# Fitting a nanobody to a DUF4248 domain

How does a binder grip a surface that mixes aromatic rings, polar side chains and exposed backbone? Rings invite close nonpolar contact, while backbone groups need hydrogen-bond partners at the right distance and angle. A DUF4248 domain-containing protein from Bacteroidaceae poses this problem across its helices and adjoining loops. Every structure and binding verdict here comes from computation, with nothing measured by experiment.

Target sequence: MTKQELALQYFPDATSETAVRHLTRWIARCYPLAQALAGTGYQSRNRTFTWKQVTLIRQYLGEPATAS

Starting nanobody, our first lead: QVQLQESGGGTVQPGGSLKLSCSAAPEIAYYINAMGWFRQAPGQEREFVAGITLFIGRPYYADSVKGRFTISRDNAMNAVYLQMNSVKAEDTAVYYCAAAKRAIDLRREELYDYWGQGTQVTVSS

Predicted complex (target, then binder):
């Protein structure tokens, strides 16, 4: 899944660029998520997430607002 | 050292309103992503009341309090609030604030990592 695709699930009313910036900020603010993602080899410059990384993001931040 | 601090408990008349507050200590604020309220009446099991995801802000309610209670968050204050309206005698309980590192299944008390000491709410005339 691309960062843009996941970010737009969390910020559906934003542009893709703005949505990615917001999601990146949330990941950096959430210390245990940032540490868990780093353990998977994640870097903020990556354009995609693995399924493990998507799972971690959803577990720490919660399901996206559009996931109901 | 207190990691979660409840306030706002007390006595309220049936049909009245009360607002509970819970603030998270700075040492846990960057580690928590959900907060919730549980309650326990004498002789009863502790039950879920309301919870909220801290990043998204999605609220969840027990069926017994839907439409009467509102949970909200203030991330700048590292706090959550429970607005209790139209209170009933069955709302009498010790109310516990809880916080979790992960924002999954906010209704399950075993998934919360931090717990407050509790604040008494008593509904009586």
């Amino acid at each position: 899944m691309t960062k843009q695709e996941l970010a737009l699930q969390y910020f559906p009313d934003a542009t893709s660029e703005t949505a990615v910036r917001h999601l990146t900020r949330w990941i950096a603010r959430c210390y245990p998520l940032a540490q868990a993602l780093a353990g998977t080899g994640y870097q903020s410059r990556n354009r995609t997430f693995t399924w493990k990384q998507v799972t971690l993001i959803r577990q720490y931040l919660g399901e996206p607002a559009t996931a109901s | 050292q207190v990691q979660l601090q409840e306030s706002g408990g007390g006595t309220v008349q049936p049909g009245g309103s009360l607002k509970l507050s819970c603030s998270a200590a700075p040492e846990i604020a960057y580690y928590i992503n959900a907060m919730g309220w549980f309650r326990q009446a004498p002789g009863q099991e502790r039950e879920f009341v309301a919870g909220i995801t801290l990043f998204i802000g999605r609220p969840y309610y027990a069926d017994s309090v839907k439409g009467r209670f509102t949970i909200s968050r203030d991330n700048a204050m590292n706090a959550v609030y429970l607005q209790m309206n139209s209170v009933k005698a069955e709302d009498t309980a010790v109310y516990y604030c809880a916080a979790a590192k992960r924002a999954i299944d906010l209704r399950r008390e075993e998934l919360y990592d931090y717990w407050g000491q509790g604040t008494q709410v008593t509904v009586s005339s």

Numbering runs sequentially along each chain. Replacements always belong to the binder, whose three binding loops are CDR1, CDR2 and CDR3.

## Design 1

What happens to affinity when p.Tyr30Gln and p.Arg58Asp enter the binder? Predicted affinity holds steady, and the current lead stays.

In CDR1, Tyr30 lies against target Arg29 and Tyr31 and shares a backbone hydrogen bond with the latter; glutamine keeps only the packing against Tyr31. In CDR2, Arg58 hydrogen-bonds to the backbone of target Glu63 and Pro64, whereas aspartate merely grazes Glu63. These losses cost surprisingly little, suggesting that neither original side chain is essential.

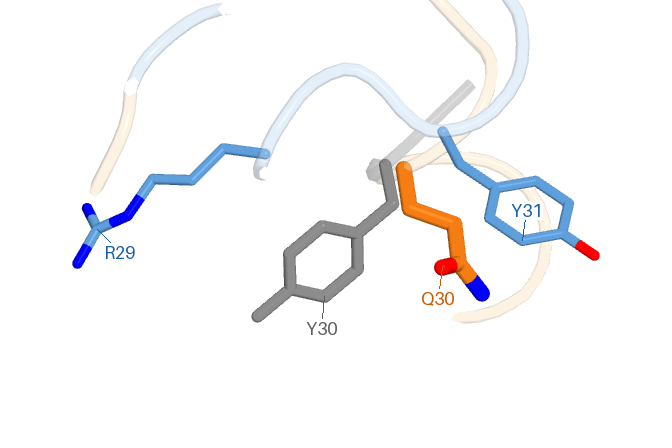
p.Tyr30Gln beside target Arg29 and Tyr31, with the old side chain gray, the new one orange and target residues blue. These views use one predicted model apiece and draw its polar contacts as dashes; the discussion ignores those that don't recur across predictions.

## Design 2

Is the variant with p.Phe55Leu and p.Arg58Tyr worse at binding than the current lead? Yes, it is predicted to be worse.

Phe55 of CDR2 nestles among target Trp26, Arg29, Cys30 and Leu61. Leucine offers less surface there, and tyrosine cannot reproduce Arg58's fan of hydrogen-bond donors. The variant has no reliable placement, but since position 58 tolerates aspartate in design 1, suspicion leans toward the lost phenylalanine.

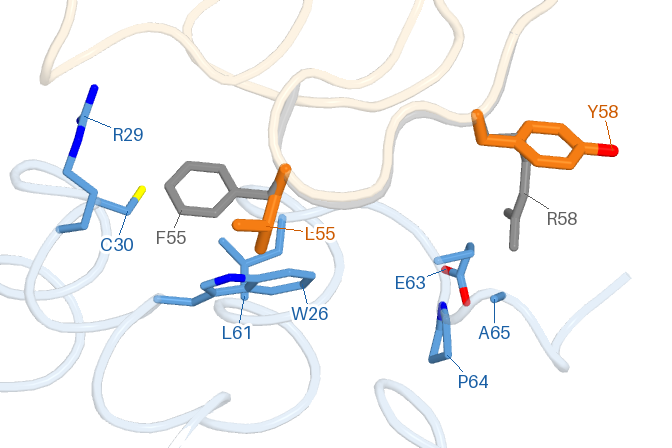
p.Phe55Leu and p.Arg58Tyr laid onto the earlier design's pose, near target Trp26, Leu61 and Glu63.

## Design 3

Does p.Ala103Trp weaken or strengthen binding? It weakens predicted binding sharply.

Ala103 in CDR3 makes a backbone-to-backbone hydrogen bond with target Gln59, which requires the chains to approach closely. With tryptophan, no convincing complex emerges. This lone replacement suggests that the position has little room for anything beyond alanine's methyl group.

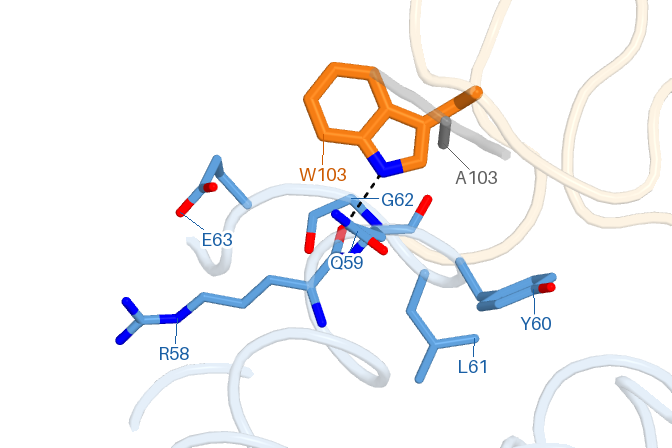
p.Ala103Trp beside the target stretch from Arg58 to Glu63.

## Design 4

Suppose we discard the variant with p.Asn33Leu and p.Ile104Leu: would we miss a better binder? No, predicted binding declines steeply.

Asn33 of CDR1 rests on target Tyr60, and Ile104 of CDR3 on target Gln59. Leucine removes a polar amide at the first position and moves a branch point at the second. Either might spoil the fit, but the variant's placement is too uncertain to say which.

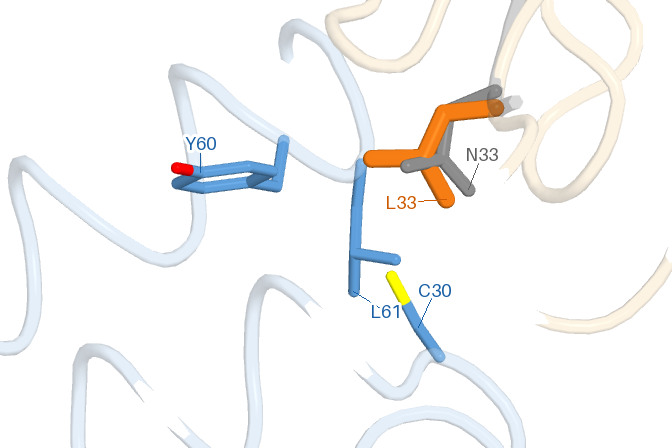
p.Asn33Leu near target Cys30, Tyr60 and Leu61.

## Design 5

Do p.Arg102Asp and p.Ala103Pro bring a gain in affinity? No, they greatly reduce predicted affinity.

Arg102 in CDR3 lies along target Gln59 and Tyr60; aspartate shortens that side chain and reverses its charge. Proline stiffens the loop and removes the backbone NH just where Ala103 bonds to target Gln59. Both are plausible liabilities, and no dependable binding arrangement remains to distinguish them.

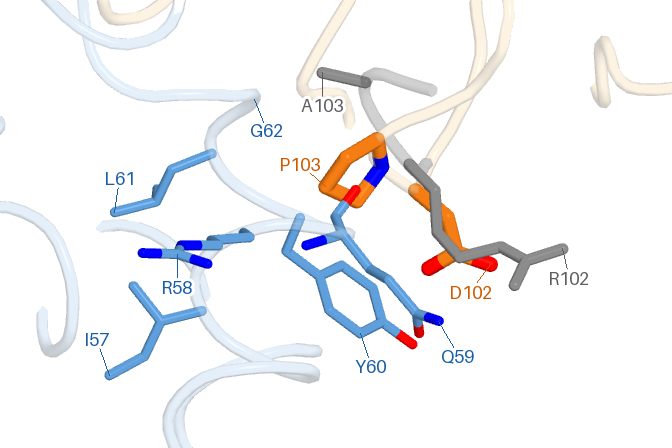
p.Arg102Asp and p.Ala103Pro laid onto the earlier design's pose, beside target Ile57 through Gly62.

## Design 6

Does the variant with p.Tyr30Leu and p.Asn33Ile represent an improvement? No, the prediction is a major regression.

The two aliphatic side chains replace CDR1 residues that meet target Arg29, Tyr31 and Tyr60, and the complex cannot be modelled with assurance. Position 30 accepts glutamine in design 1, while position 33 now features in two large declines. That hints at limited space beside target Tyr60, though each test includes a second replacement.

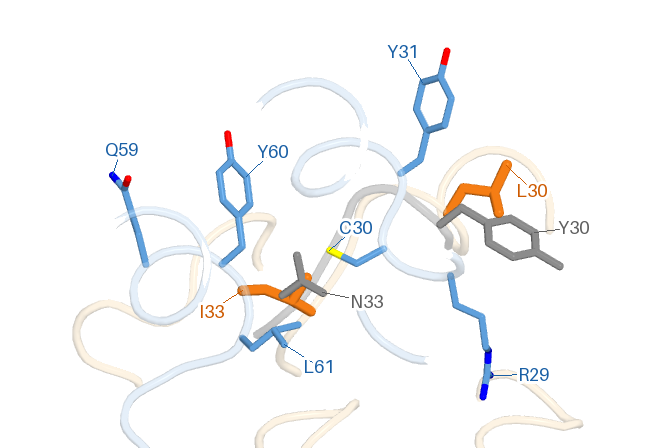
p.Tyr30Leu and p.Asn33Ile near target Arg29, Tyr31 and Tyr60.

## Design 7

What happens to affinity with p.Asn33Val and p.Ile56Met? Predicted affinity rises, and this design becomes the current lead.

Valine keeps Asn33's contact with target Tyr60, offering a nonpolar side chain smaller than leucine or isoleucine. In CDR2, Ile56 touches target Tyr10, Trp26 and Gly62; the longer, flexible methionine retains both aromatic partners and exchanges Gly62 for Glu63 and Pro64. Meanwhile, binder Arg102 stops packing against target Gln59 and gains hydrogen bonds to it and Tyr60. Either replacement, or both, could supply the gain.

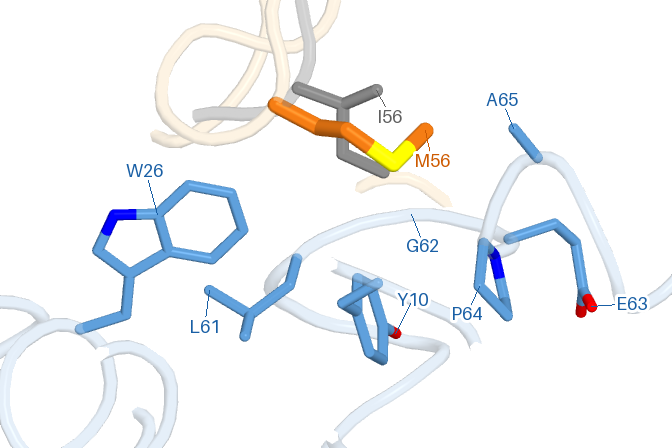
p.Ile56Met among target Tyr10, Trp26, Glu63 and Pro64.

## Design 8

Is the p.Arg102Trp variant worse at binding than the current lead? Yes, its predicted binding is weaker.

Arginine hydrogen-bonds to target Gln59 and Tyr60 and lies against the latter. Tryptophan gives up all of this and only brushes Gln59. Its rigid double ring apparently cannot settle where a flexible chain can.

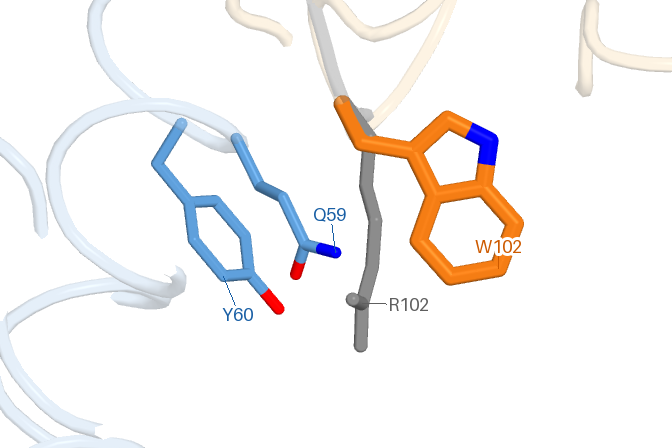
p.Arg102Trp beside target Gln59 and Tyr60.

## Design 9

Do p.Leu54Arg and p.Arg102Leu weaken or strengthen binding? They strengthen it in the prediction, and both pass into the new lead.

Leu102 sacrifices arginine's hydrogen bonds but fits against both target Gln59 and Tyr60. Position 54 in CDR2 has no persistent target contact before or after. Snug nonpolar contact at 102 is the tempting explanation, although an indirect contribution from Arg54 remains possible.

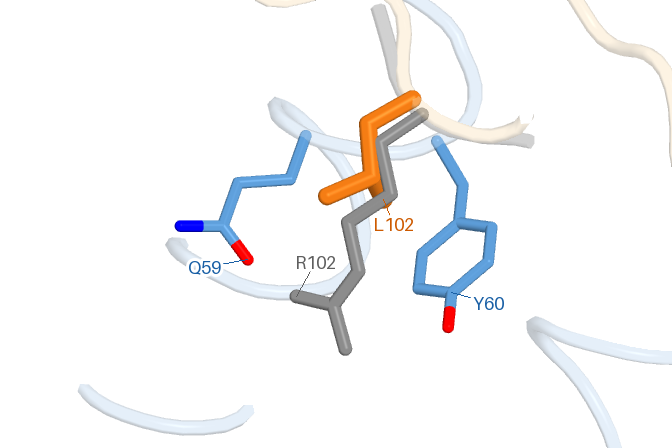
p.Arg102Leu beside target Gln59 and Tyr60.

## Design 10

Would setting aside p.Thr53Leu with p.Phe55Val cost us a better binder? No, predicted binding declines.

In CDR2, Thr53 skims target Leu61, and leucine adds only a faint touch on Gly62. Val55 retains target Trp26, Cys30 and Leu61 but loses phenylalanine's reach to Arg29. Elsewhere, binder Tyr31 loses target Tyr31, and binder Met56 loses target Glu63. As in design 2, shrinking position 55 accompanies a decline, suggesting that its ring helps seat the interface.

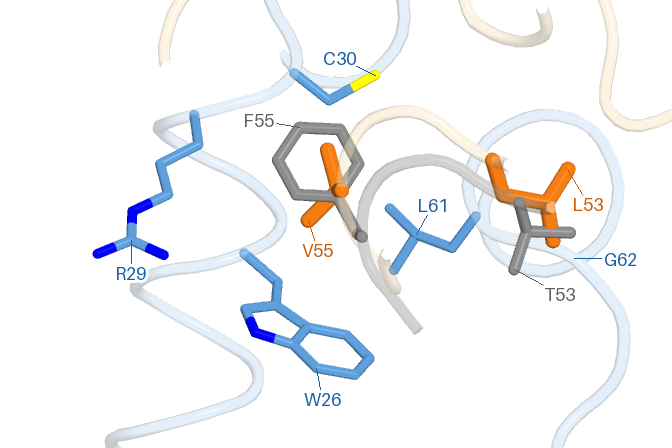
p.Phe55Val and p.Thr53Leu near target Trp26, Arg29, Cys30, Leu61 and Gly62.

## Design 11

Is p.Pro59Thr a gain-of-affinity replacement? No, predicted affinity is essentially unchanged, so proline stays.

Neither residue at this CDR2 position holds a contact with the target. Threonine frees the backbone and adds a hydroxyl, but the interface seems indifferent to both.

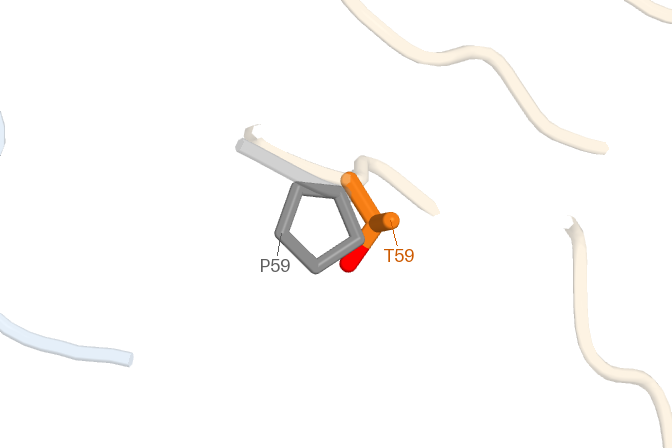
p.Pro59Thr, with no target residue close enough to draw.

## Design 12

Does p.Ala100Asn improve binding? No, predicted binding is neither better nor worse, and alanine remains.

This CDR3 position makes no lasting target contact with either side chain. Asparagine's amide can donate and accept hydrogen bonds, but it finds no partner across the interface.

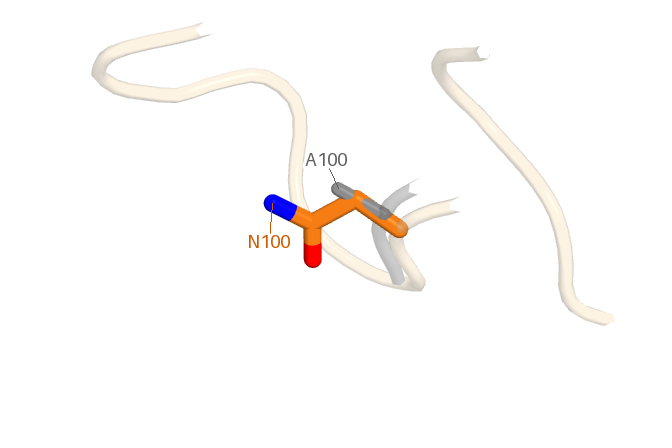
p.Ala100Asn, with no target residue within drawing range.

## Design 13

What happens to affinity when p.Tyr31Leu is introduced? Predicted affinity rises, and the replacement joins the current lead.

Binder Tyr31 in CDR1 presses against target Tyr31 and Pro32, whereas leucine only just reaches Pro32. The gain belongs to this single replacement, yet the diminished contacts do not explain it. Perhaps the smaller side chain lets the loop sit more comfortably.

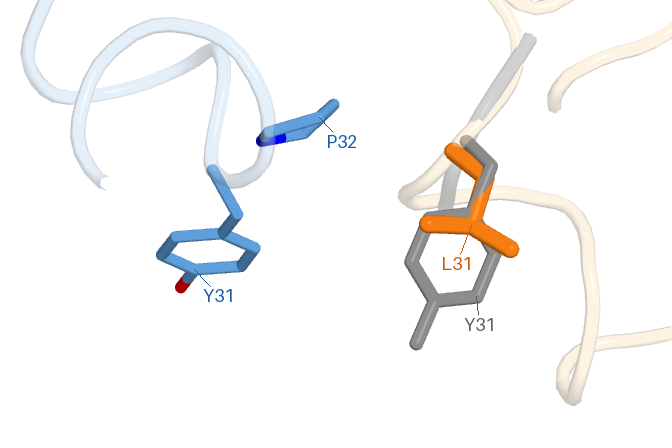
p.Tyr31Leu beside target Tyr31 and Pro32.

## Design 14

Is the p.Asp105Ser variant worse at binding than the current lead? No, it is predicted to be equivalent, and the lead is retained.

Neither aspartate nor serine at this CDR3 position steadily engages the target, which probably explains why removing the negative charge matters so little.

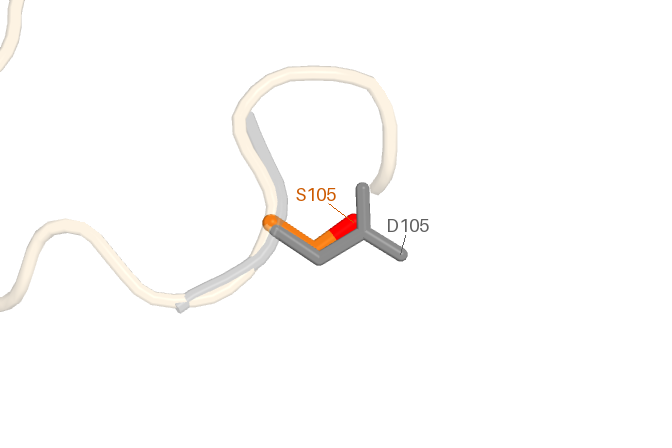
p.Asp105Ser, with no target residue near enough to show.

## Design 15

Do p.Val33Pro and p.Ala103Ser weaken or strengthen binding? They weaken predicted binding severely.

Proline constrains CDR1 where valine meets target Tyr60. Serine adds a hydroxyl where Ala103's backbone bonds to target Gln59, and even that may crowd a close approach. No trustworthy pose survives, and either replacement could be responsible.

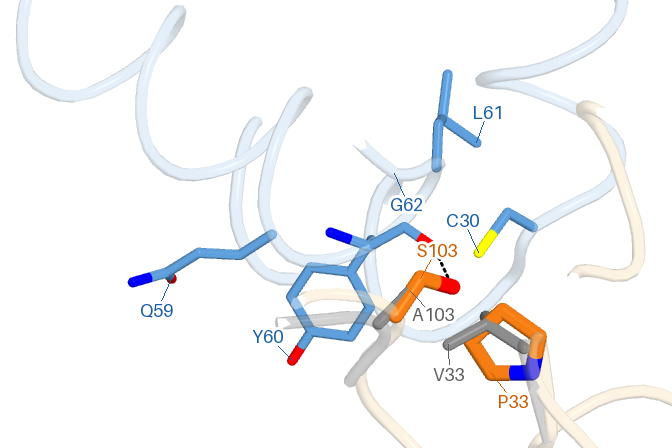
p.Ala103Ser and p.Val33Pro near target Cys30 and Gln59 through Gly62.

## Design 16

Would we miss a better binder by dropping p.Thr53Leu with p.Ile104Thr? No, predicted binding is about the same, and the current lead stands.

Leu53 trades threonine's glancing touch on target Leu61 for firmer contact with Gly62, while Thr104 keeps just a trace of isoleucine's contact with target Gln59. The effects may cancel, or both may be small. Leucine's apparent tolerance here points further toward p.Phe55Val as the liability in design 10.

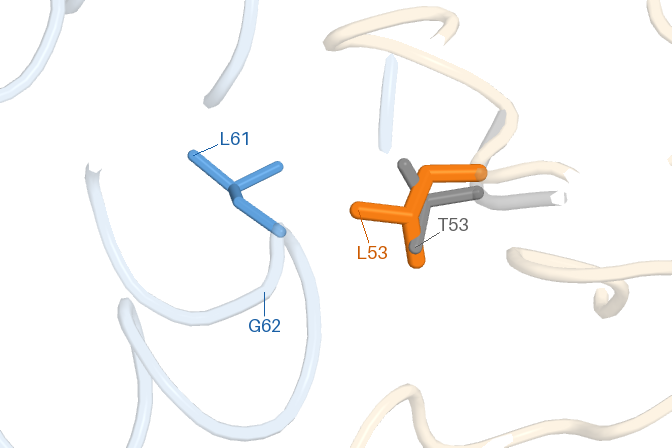
p.Thr53Leu beside target Leu61 and Gly62.

## What does this target want?

The best binder is design 13, carrying p.Tyr31Leu, p.Asn33Val, p.Leu54Arg, p.Ile56Met and p.Arg102Leu. Its predicted binding is far better than that of the starting nanobody, with moderate confidence in the modelled interface.

Final sequence: QVQLQESGGGTVQPGGSLKLSCSAAPEIAYLIVAMGWFRQAPGQEREFVAGITRFMGRPYYADSVKGRFTISRDNAMNAVYLQMNSVKAEDTAVYYCAAAKLAIDLRREELYDYWGQGTQVTVSS

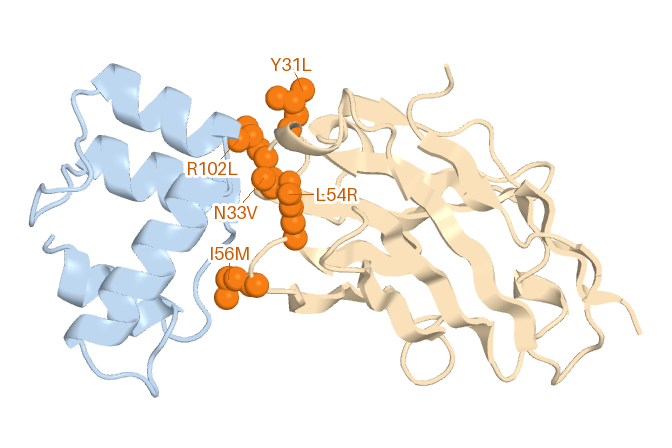
The whole final complex, with the target pale blue, the binder pale orange and side chains that differ from the start as orange spheres.

The predictions favor a largely nonpolar grip secured by a backbone hydrogen bond. In CDR2, they favor the broad ring of Phe55 against target Trp26, Arg29, Cys30 and Leu61, with flexible Met56 spanning target Tyr10, Trp26, Glu63 and Pro64. Along target Gln59 and Tyr60, they favor compact Val33, aliphatic Leu102 and tiny Ala103, whose backbone bonds to Gln59. The benefits of Val33, Met56 and Leu102 are seen only in paired replacements.

At the edge, binder position 31 does better with leucine than tyrosine. Binder Tyr30, Arg58 and Ile104 add contacts but tolerate some change, and the replacements tried at binder positions 59, 100 and 105 make little difference.

The clearest thing to avoid is tryptophan at binder position 102 or 103. Paired replacements also caution against shrinking Phe55, putting leucine, isoleucine or proline at 33, placing aspartate at 102, or exchanging Ala103 for proline or serine.